# Side-chain replacements in a minibinder against a bacterial amidohydrolase-related protein

The target is a bacterial amidohydrolase-related domain-containing protein.

Target sequence: MIKYSTPERPYIDMHHHFGRTINRAPMVGVNLPMALARNAATNTVASISMPVATGSPILNGMADIRAINEMASGARAAFPKTFPLVLGISEVRFGESGLDELDRAFRELALDGFVDHPPFNESSLPFIEVAAAYGGLCNLHCHTPLMGRIARSFPGLTFIVHASTYATEHLSDLENLVFEVVQFPDGRGTKWDFHDLANAVGQDRIIYGADQPYYDFRHLQNEIEAAPISDDLKDRIAWKNAEMLIQRFWPEWQMPSKPEEAPRVYDPEILWAVNPEMEDRLTVDVIRGPVDVSAIIQK

Starting minibinder sequence: GLSEDKLIEEDLEYQLDNFEEDAEYFLQQVAAVEAGQAGKQFKKDLVNQLEQLRDYAKEKGADGAVATVEDYLERLDKA

Here is the predicted structure of the unmutated complex.
């Protein structure tokens, strides 16, 4: 059995989902106490805040989308130095009401950017246009030739892209991209070559992402710590590049010296992600991985 | 030089190469349409996207992907 230790190096996590899933996968979720506890266990001194992914039917429609944007913004409101940047989400399939929510969230919650997920089609473009009107940081979970076309069309936005072999070989000349190391470079079981990555995209454009709650980020921290690269490059991947990116949006922000302690008292607004009565209406089996939503919906 | 068509084909190739995982994302959107949680324009764009993927998968002989995408298109037509 491989055992991992908490690194001495601080980490800033630039790929952190917040809130709970909106459908029948409630065990795939992060509330504030869980995020702080996991950050403390991994020497993570700051995290971006963005909602969990949506996808299957959303139980209460746009009300649930509004609620997860409020939760992600709530993390920053509670601990602004720990969660300095907030990305919002909407659902392209809701059309105008989805656009209205994204615009509202930018205005009322002071979003720093936008998060979305495949599939992308023509309906996606108006949502990116709303984000472009405010500027900021976007993670579209897109690392294909389409990402290149989007990045060229919206040069005022900064895009976080997965540092896949495709992205590093074909998108590295796009100056509005930052490259995140999350999970695996190209598929389960492949390993990062951080030296080659730095040569391909530049050592100042690589950031770390835990992908909570979907992935065991201790594995990735161990891969970074064990890599045959300089301590300076490890520091750049772990926190220096993320600090510079955060300071672009909040120039006076300073990285905390240590992780925030988890609250000892549950916040009722967050507790329902760990409340067995509210979450246990789904099954504990959902914690084991992605849910086959077709099976859930067919019932 | 290389044409725009090769760039589009490379995107469809990536989608097909990762179809087992991407099929789940498409399925979530199909299910959302069936549940009435999608606008008409989104449904139209999703159908067009799946038709392109189906045609590409047929060209490449990816019979499993074709069958899955055709199932999704049939479900969308009934929705």
């Amino acid at each position: 059995m491989i055992k991992y230790s908490t690194p001495e190096r601080p980490y800033i996590d630039m790929h952190h989902h917040f809130g709970r899933t909106i459908n029948r996968a409630p065990m795939v979720g992060v509330n504030l106490p869980m995020a702080l506890a996991r950050n403390a266990a991994t020497n993570t001194v700051a995290s971006i805040s963005m909602p969990v992914a949506t996808g299957s039917p959303i139980l209460n429609g746009m009300a649930d989308i509004r609620a997860i944007n409020e939760m992600a913004s709530g993390a920053r409101a509670a601990f602004p130095k720990t969660f300095p940047l907030v990305l919002g989400i909407s659902e392209v399939r809701f059309g105008e009401s989805g656009l209205d929510e994204l615009d509202r969230a930018f205005r009322e919650l002071a979003l720093d950017g936008f998060v979305d997920h495949p599939p992308f089609n023509e309906s996606s473009l108006p949502f990116i246009e709303v984000a472009a009107a405010y500027g900021g940081l976007c993670n579209l979970h897109c690392h294909t030739p389409l990402m290149g076309r989007i990045a060229r069309s919206f040069p005022g936005l900064t895009f976080i892209v997965h540092a896949s072999t495709y992205a590093t070989e074909h998108l590295s000349d796009l100056e509005n991209l930052v490259f995140e190391v999350v999970q695996f470079p190209d598929g389960r079981g492949t390993k990062w070559d951080f030296h080659d990555l730095a040569n391909a995209v530049g050592q100042d454009r690589i950031i770390y992402g835990a992908d909570q709650p979907y992935y065991d980020f201790r594995h990735l921290q161990n891969e970074i710590e064990a890599a045959p690269i300089s301590d300076d490059l490890k520091d750049r991947i772990a926190w220096k590049n993320a600090e510079m990116l955060i300071q672009r949006f909040w120039p006076e922000w300073q990285m905390p010296s240590k992780p925030e302690e988890a609250p000892r008292v549950y916040d009722p607004e967050i507790l329902w992600a760990v409340n067995p009565e509210m979450e246990d209406r789904l099954t504990v089996d959902v914690i084991r991985g992605p849910v086959d939503v077709s099976a859930i919906i067919q019932k | 030089g290389l044409s725009e068509d090769k760039l589009i084909e490379e995107d469809l190739e990536y989608q097909l190469d990762n179809f087992e995982e991407d099929a789940e994302y498409f399925l979530q959107q199909v299910a959302a349409v069936e549940a009435g949680q999608a606008g008409k324009q989104f449904k139209k764009d999703l159908v067009n996207q799946l038709e392109q993927l189906r045609d590409y998968a047929k060209e490449k002989g990816a019979d499993g992907a074709v069958a899955t995408v055709e199932d999704y298109l049939e479900r969308l037509d009934k929705a």

All structures and effects on binding described here are computed predictions, not measurements.

## Candidate 1: F42Y

With F42Y, predicted binding is improved over the starting design. In binder helix 3, Phe42 rests against target Val92 and Arg93. Tyrosine keeps these contacts and also reaches target Ser123, so its hydroxyl probably extends a well-placed ring toward a polar neighbor. This candidate becomes the reference, the best design so far, on which new candidates are built and against which they are judged.

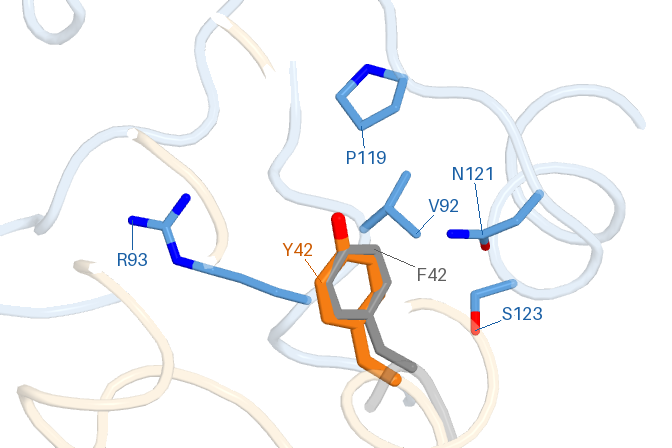
F42Y, with the old side chain gray, the new one orange, and target residues including Val92, Arg93 and Ser123 blue. Each close-up shows one of several predicted models, with close polar atoms joined by dashes; some don't hold up in repeat predictions, and the text doesn't count them.

## Candidate 2: E4L

E4L is strongly disfavored by the calculation. Glu4, in the binder's N-terminal loop, only grazes target Glu122. Leucine removes a negative charge near that acid, yet the binder can no longer be placed with confidence. The original contact does not explain the loss.

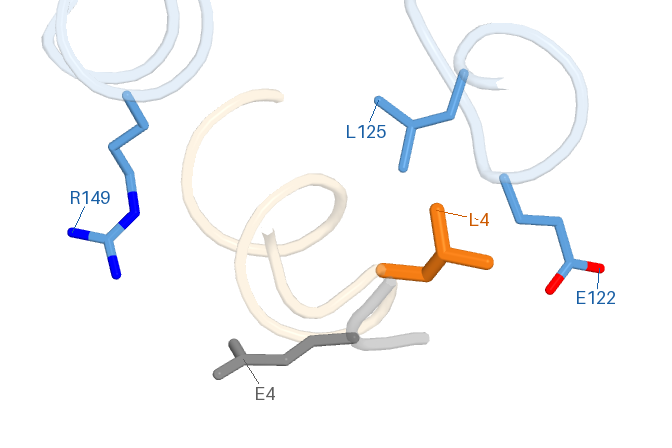
E4L beside target Glu122, Leu125 and Arg149.

## Candidate 3: E10Y, Y25L and K40W

Together, E10Y, Y25L and K40W make a much poorer predicted binder. In the reference, binder Tyr25 lies against target Pro118, binder Glu10 brushes target Pro145, and binder Lys40 has no lasting partner. The candidate has no reliable docked position. Aromatic rings stack well on proline, so losing Tyr25 may contribute, but the effects cannot be separated.

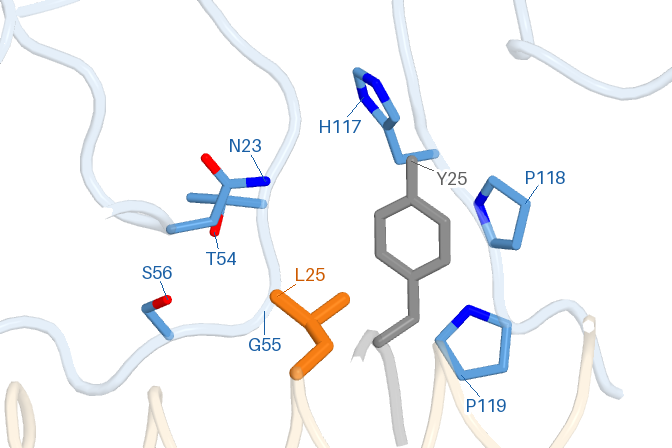
Y25L overlaid on the reference pose, near target His117, Pro118 and Pro119.

## Candidate 4: Y25K

Y25K alone sharply reduces predicted binding. The helix 2 ring that covers target Pro118 gives way to a flexible, charged chain, and the complex becomes uncertain. This suggests that the site prefers a broad aromatic face, which neither lysine nor leucine supplies.

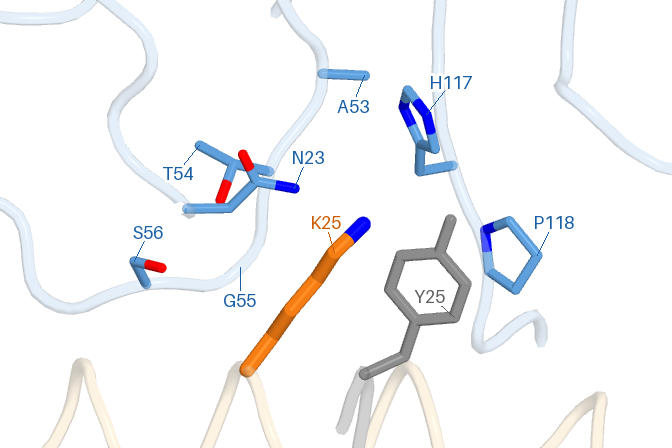
Y25K overlaid on the reference pose, near target Ser56, His117 and Pro118.

## Candidate 5: Q29N

Q29N underperforms badly in silico. Gln29, in binder helix 2, sits against target Pro119; with asparagine, no dependable binding mode emerges. The amide is retained but the side chain is one methylene shorter, so reach may matter here.

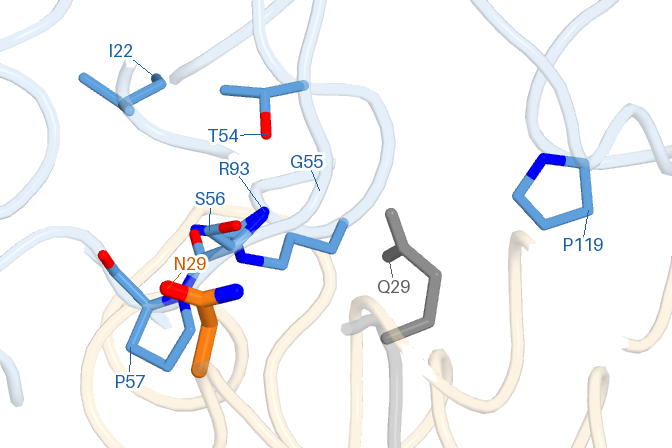
Q29N overlaid on the reference pose, near target Pro57, Arg93 and Pro119.

## Candidate 6: A32R, Q37E and Q49N

Combining A32R, Q37E and Q49N is predicted to diminish binding greatly. Binder Ala32 lies against target Arg93. The binder's loop residue Gln37 contacts target Pro57, Ile58 and Phe94, hydrogen-bonding to the Ile58 backbone and, through its own backbone, to Arg93. Binder Gln49 hydrogen-bonds to target Asn121 and the Phe120 backbone.

The candidate cannot be docked convincingly. Arginine beside arginine, the loss of an amide donor, or a shortened side chain could each be responsible.

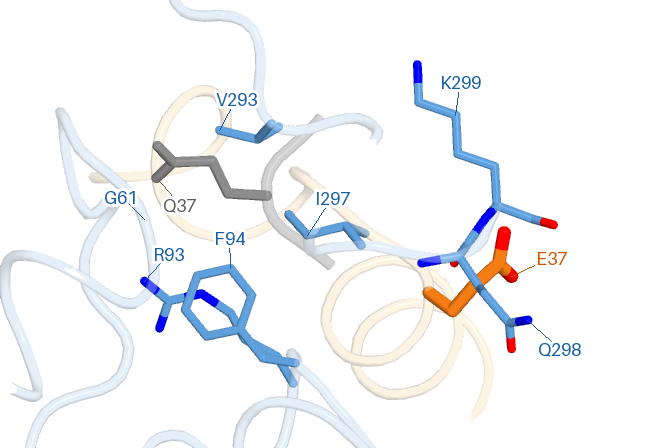
Q37E overlaid on the reference pose, near target Gly61, Arg93 and Phe94.

## Candidate 7: K6R, E10R and Q37R

The calculation heavily disfavors K6R with E10R and Q37R. Binder Lys6 and Glu10 have only marginal contact with target Glu122 and Pro145, respectively, whereas binder Gln37 fits closely beside target Arg93. The new placement is uncertain. A large cation at position 37 is a plausible cause, though it is not tested alone.

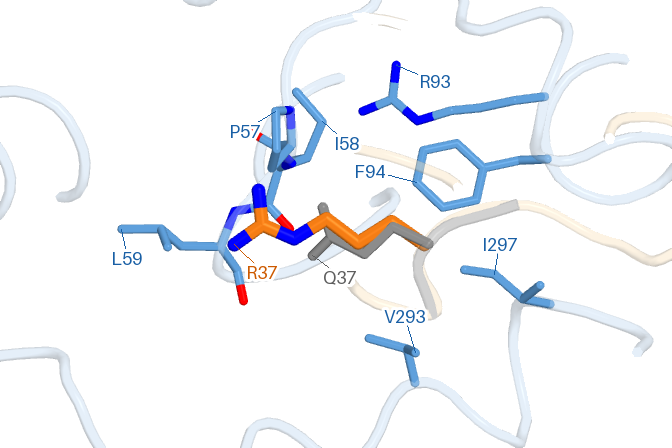
Q37R overlaid on the reference pose, near target Pro57, Ile58, Arg93 and Phe94.

## Candidate 8: Q28W

Q28W yields a far poorer predicted binder. Gln28, in binder helix 2, leans on target Asn23 and hydrogen-bonds to its backbone. Tryptophan exchanges that amide for a bulky indole, but without a trustworthy complex the reason for the loss stays open.

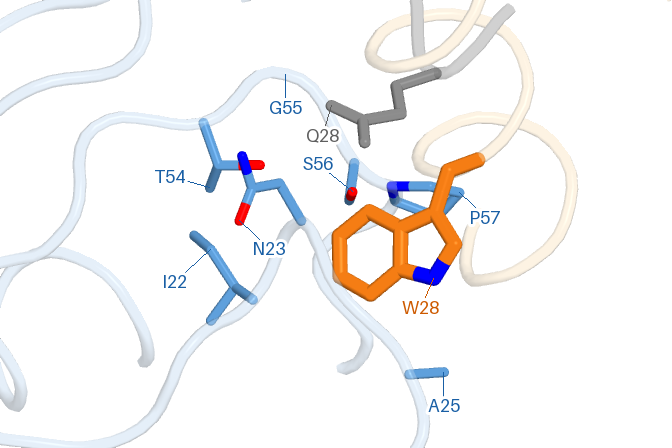
Q28W overlaid on the reference pose, near target Asn23, Gly55 and Ser56.

## Candidate 9: E4K, G36V and G39D

Predicted binding is greatly reduced by E4K, G36V and G39D together. Binder Glu4 skims target Glu122, binder Gly36 has no consistent contact, and binder Gly39 shares a backbone-to-backbone hydrogen bond with target Arg93. No clear pose survives. Glycine permits turns that other residues resist, so loop strain is one possible explanation, alongside the altered charges.

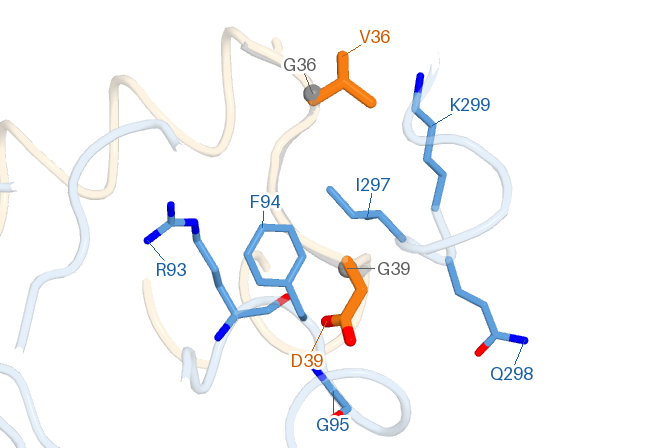
G39D and G36V overlaid on the reference pose, near target Arg93, Phe94 and Gly95.

## Candidate 10: A31E

A31E leaves predicted binding essentially unchanged. Ala31, in binder helix 2, lightly contacts target Pro57. Glutamate forms a salt bridge with target Arg24, and the backbone of binder Ala32 gains a hydrogen bond to target Ser56. The cost of stripping water from charged groups may offset these gains. The reference still carries only F42Y.

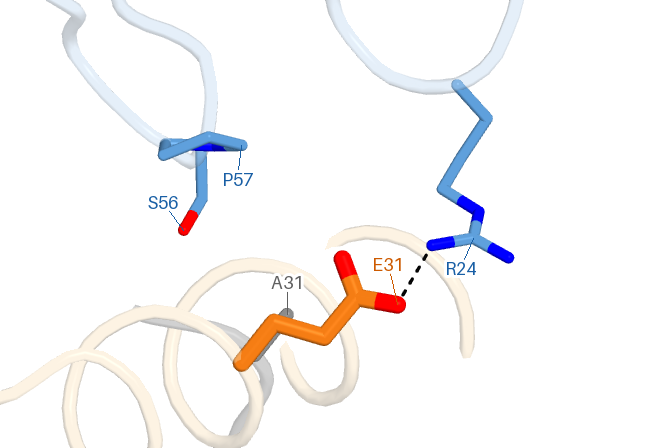
A31E beside target Arg24, Ser56 and Pro57.

## Candidate 11: D5S and D45N

The pair D5S and D45N underperforms by a wide margin in silico. Binder Asp5 hardly meets target Glu122, but Asp45, in binder helix 3, contacts target Asn121 and hydrogen-bonds to the backbone and side chain of target Ser123. The candidate finds no assured position. Asparagine is a weaker hydrogen-bond acceptor than aspartate, which may matter, although D5S could also contribute.

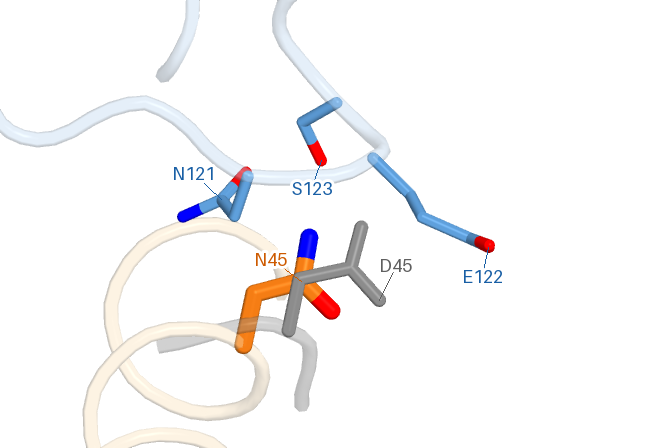
D45N overlaid on the reference pose, near target Asn121, Glu122 and Ser123.

## Candidate 12: E10W, D11M and L46N

E10W, D11M and L46N are jointly predicted to diminish binding severely. Binder Glu10 and Leu46 just reach target Pro145 and Asn121, respectively. Asp11, in binder helix 1, lies against target Pro145 and Leu146 and hydrogen-bonds to target Thr144 and the Leu146 backbone. Methionine is poorly suited to such bonds, but the unresolved complex singles out no replacement.

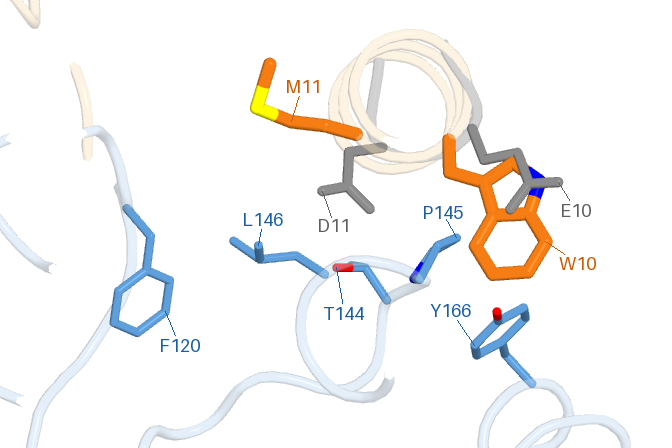
D11M and E10W overlaid on the reference pose, near target Thr144, Pro145 and Leu146.

## Candidate 13: E4L, Q28W and G39S

E4L, Q28W and G39S together are predicted to boost binding greatly. Where binder Glu4 only grazes target Glu122, Leu4 nestles among target Phe120, Asn121, Leu125 and Leu146, a largely nonpolar patch, and its backbone hydrogen-bonds to Glu122. Neighboring binder Ser3 gains hydrogen bonds to target Glu122 and Arg149.

At binder position 28, contact shifts from target Asn23 to Arg24, Gly55 and Ser56, while binder Ser39 preserves the backbone bond to target Arg93. Binder Asp11 gives up its bond to target Thr144 and its packing against Leu146.

E4L and Q28W are each strongly disfavored alone, and G39S is never tested alone, so the gain can be credited only to the combination. All three enter the new reference.

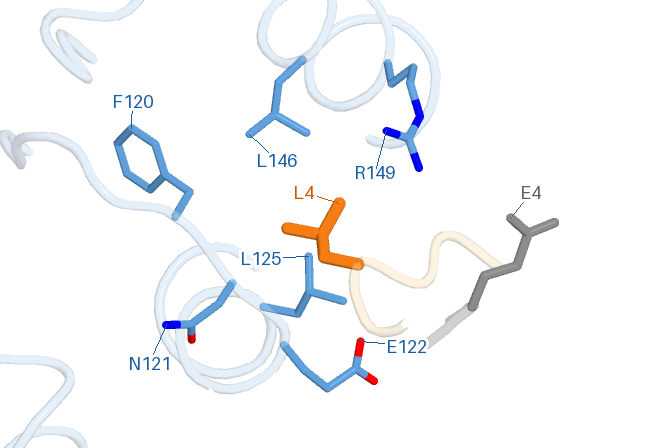
E4L with the earlier binder overlaid on the candidate's pose, near target Phe120, Glu122, Leu125 and Leu146.

## Candidate 14: D22F and A31E

Adding D22F and A31E gives a better predicted binder. In binder helix 2, Asp22 has no stable target contact, whereas Phe22 brushes target Thr144. Binder position 31 trades packing against target Pro57 for a glancing contact with Ser56, without the salt bridge seen in candidate 10. Binder Gln29 gains a hydrogen bond to target Arg93.

The new side chains touch the target so lightly that the benefit may be indirect, and it cannot be assigned to either. Both are carried into the reference.

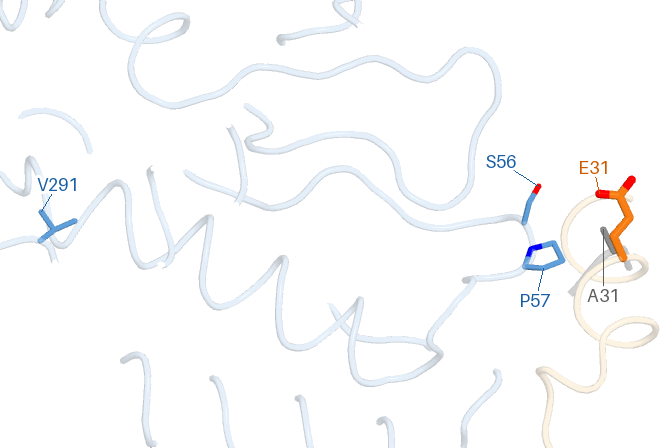
A31E beside target Ser56, Pro57 and Val291.

## Candidate 15: L2E, D5H and Y25T

With L2E, D5H and Y25T, predicted binding is much reduced. Binder Leu2 lies across target Leu125, Arg149, Ile150 and Ser153, contacts that glutamate abandons. Binder His5 keeps the backbone bond to target Glu122 and adds packing there. Binder Tyr25 spans target His117, Pro118 and Pro119, but threonine reaches only Pro119.

Nearby contacts also shift: binder Leu4 loses target Leu146, while binder Glu10 gains a salt bridge to target Arg149. Lost nonpolar coverage probably outweighs the gains, though each replacement's share is unknown.

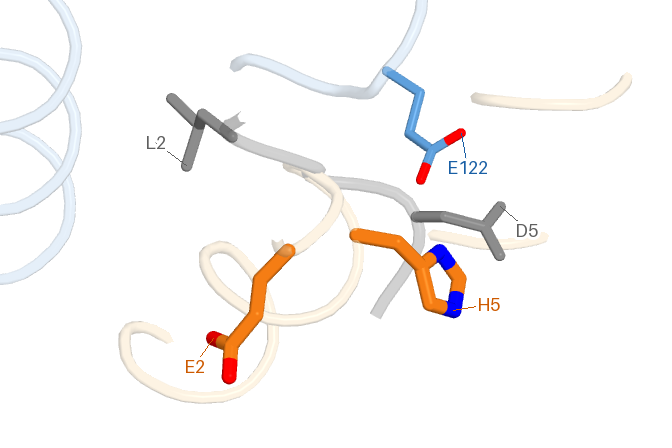
L2E and D5H with the earlier binder overlaid on the candidate's pose, shown with target Glu122.

## Candidate 16: L4E

The reversion L4E underperforms the reference in silico. Binder Leu4 engages target Phe120, Asn121, Leu125 and Leu146, whereas Glu4 holds no persistent contact. Binder Leu2 also loses target Arg149 and Ser153, and binder Asp5 loses its bond to target Glu122. In this background, leucine appears to anchor the surrounding loop, and it is retained. Comparison with candidate 2 shows that the preferred residue depends on the rest of the sequence.

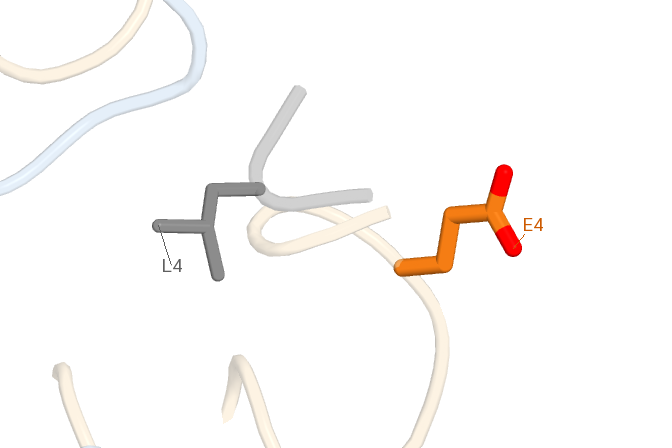
L4E with the earlier binder overlaid on the candidate's pose and no target residue near enough to draw.

## Candidate 17: Y14H, E31M and Q41L

The set Y14H, E31M and Q41L is strongly disfavored by the calculation. Tyr14, in binder helix 1, rests on target Thr144, Pro145 and Tyr166, while binder Glu31 and Gln41 only skim target Ser56 and Ser123, respectively. The candidate's docking is unreliable. Histidine's smaller, more polar ring may cover the tyrosine site poorly, but its effect is not isolated.

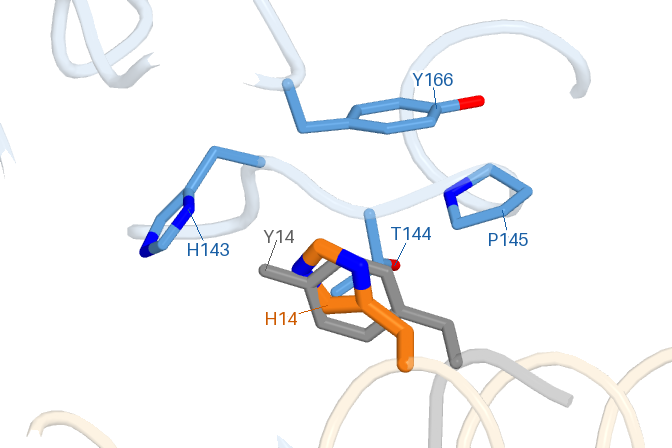
Y14H beside target His143, Thr144, Pro145 and Tyr166.

## The design with E4L, D22F, Q28W, A31E, G39S and F42Y

Candidate 14 is the best overall. It is a far better predicted binder than the starting design, with a confidently modeled interface.

Final sequence: GLSLDKLIEEDLEYQLDNFEEFAEYFLWQVEAVEAGQASKQYKKDLVNQLEQLRDYAKEKGADGAVATVEDYLERLDKA

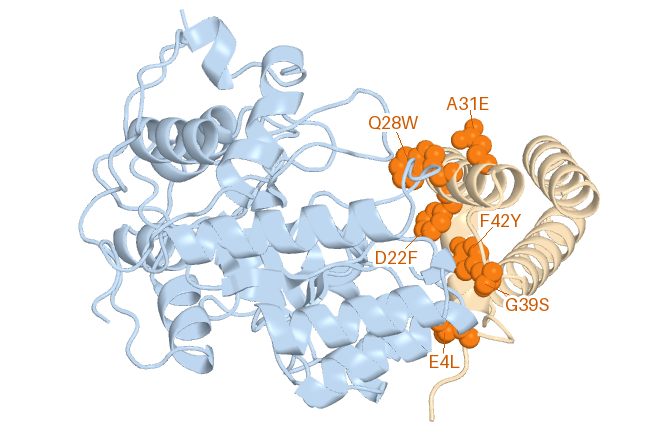
The final complex, with the target pale blue, the binder pale orange, and side chains that differ from the start as orange spheres.

## What the target wants from a binder

The predictions favor nonpolar side chains at binder positions 2 and 4, covering the patch formed by target Phe120, Leu125, Leu146 and Ile150. Leu4 is favored only in designs that also carry Trp28 and Ser39, so these are best kept together. Tyrosines suit binder positions 14, 25 and 42, against target Pro145, Pro118 and Val92, respectively.

Around target Arg93, the modeled interface rests on the binder's glutamines at 29 and 37, a small residue at 32, and the backbone at 39. Binder Asp45 and Gln49 supply hydrogen bonds along target Phe120 to Ser123, and binder Asp11 pairs with target Arg149.

The calculations argue against lysine at binder position 25, a shorter amide at 29, and glutamate at 4 once the N-terminal loop is seated. More tentatively, because the evidence comes from combined replacements, they disfavor charge at binder positions 2, 32, 37 and 39, loss of the carboxylates at 11 and 45, and smaller side chains at 14 and 25.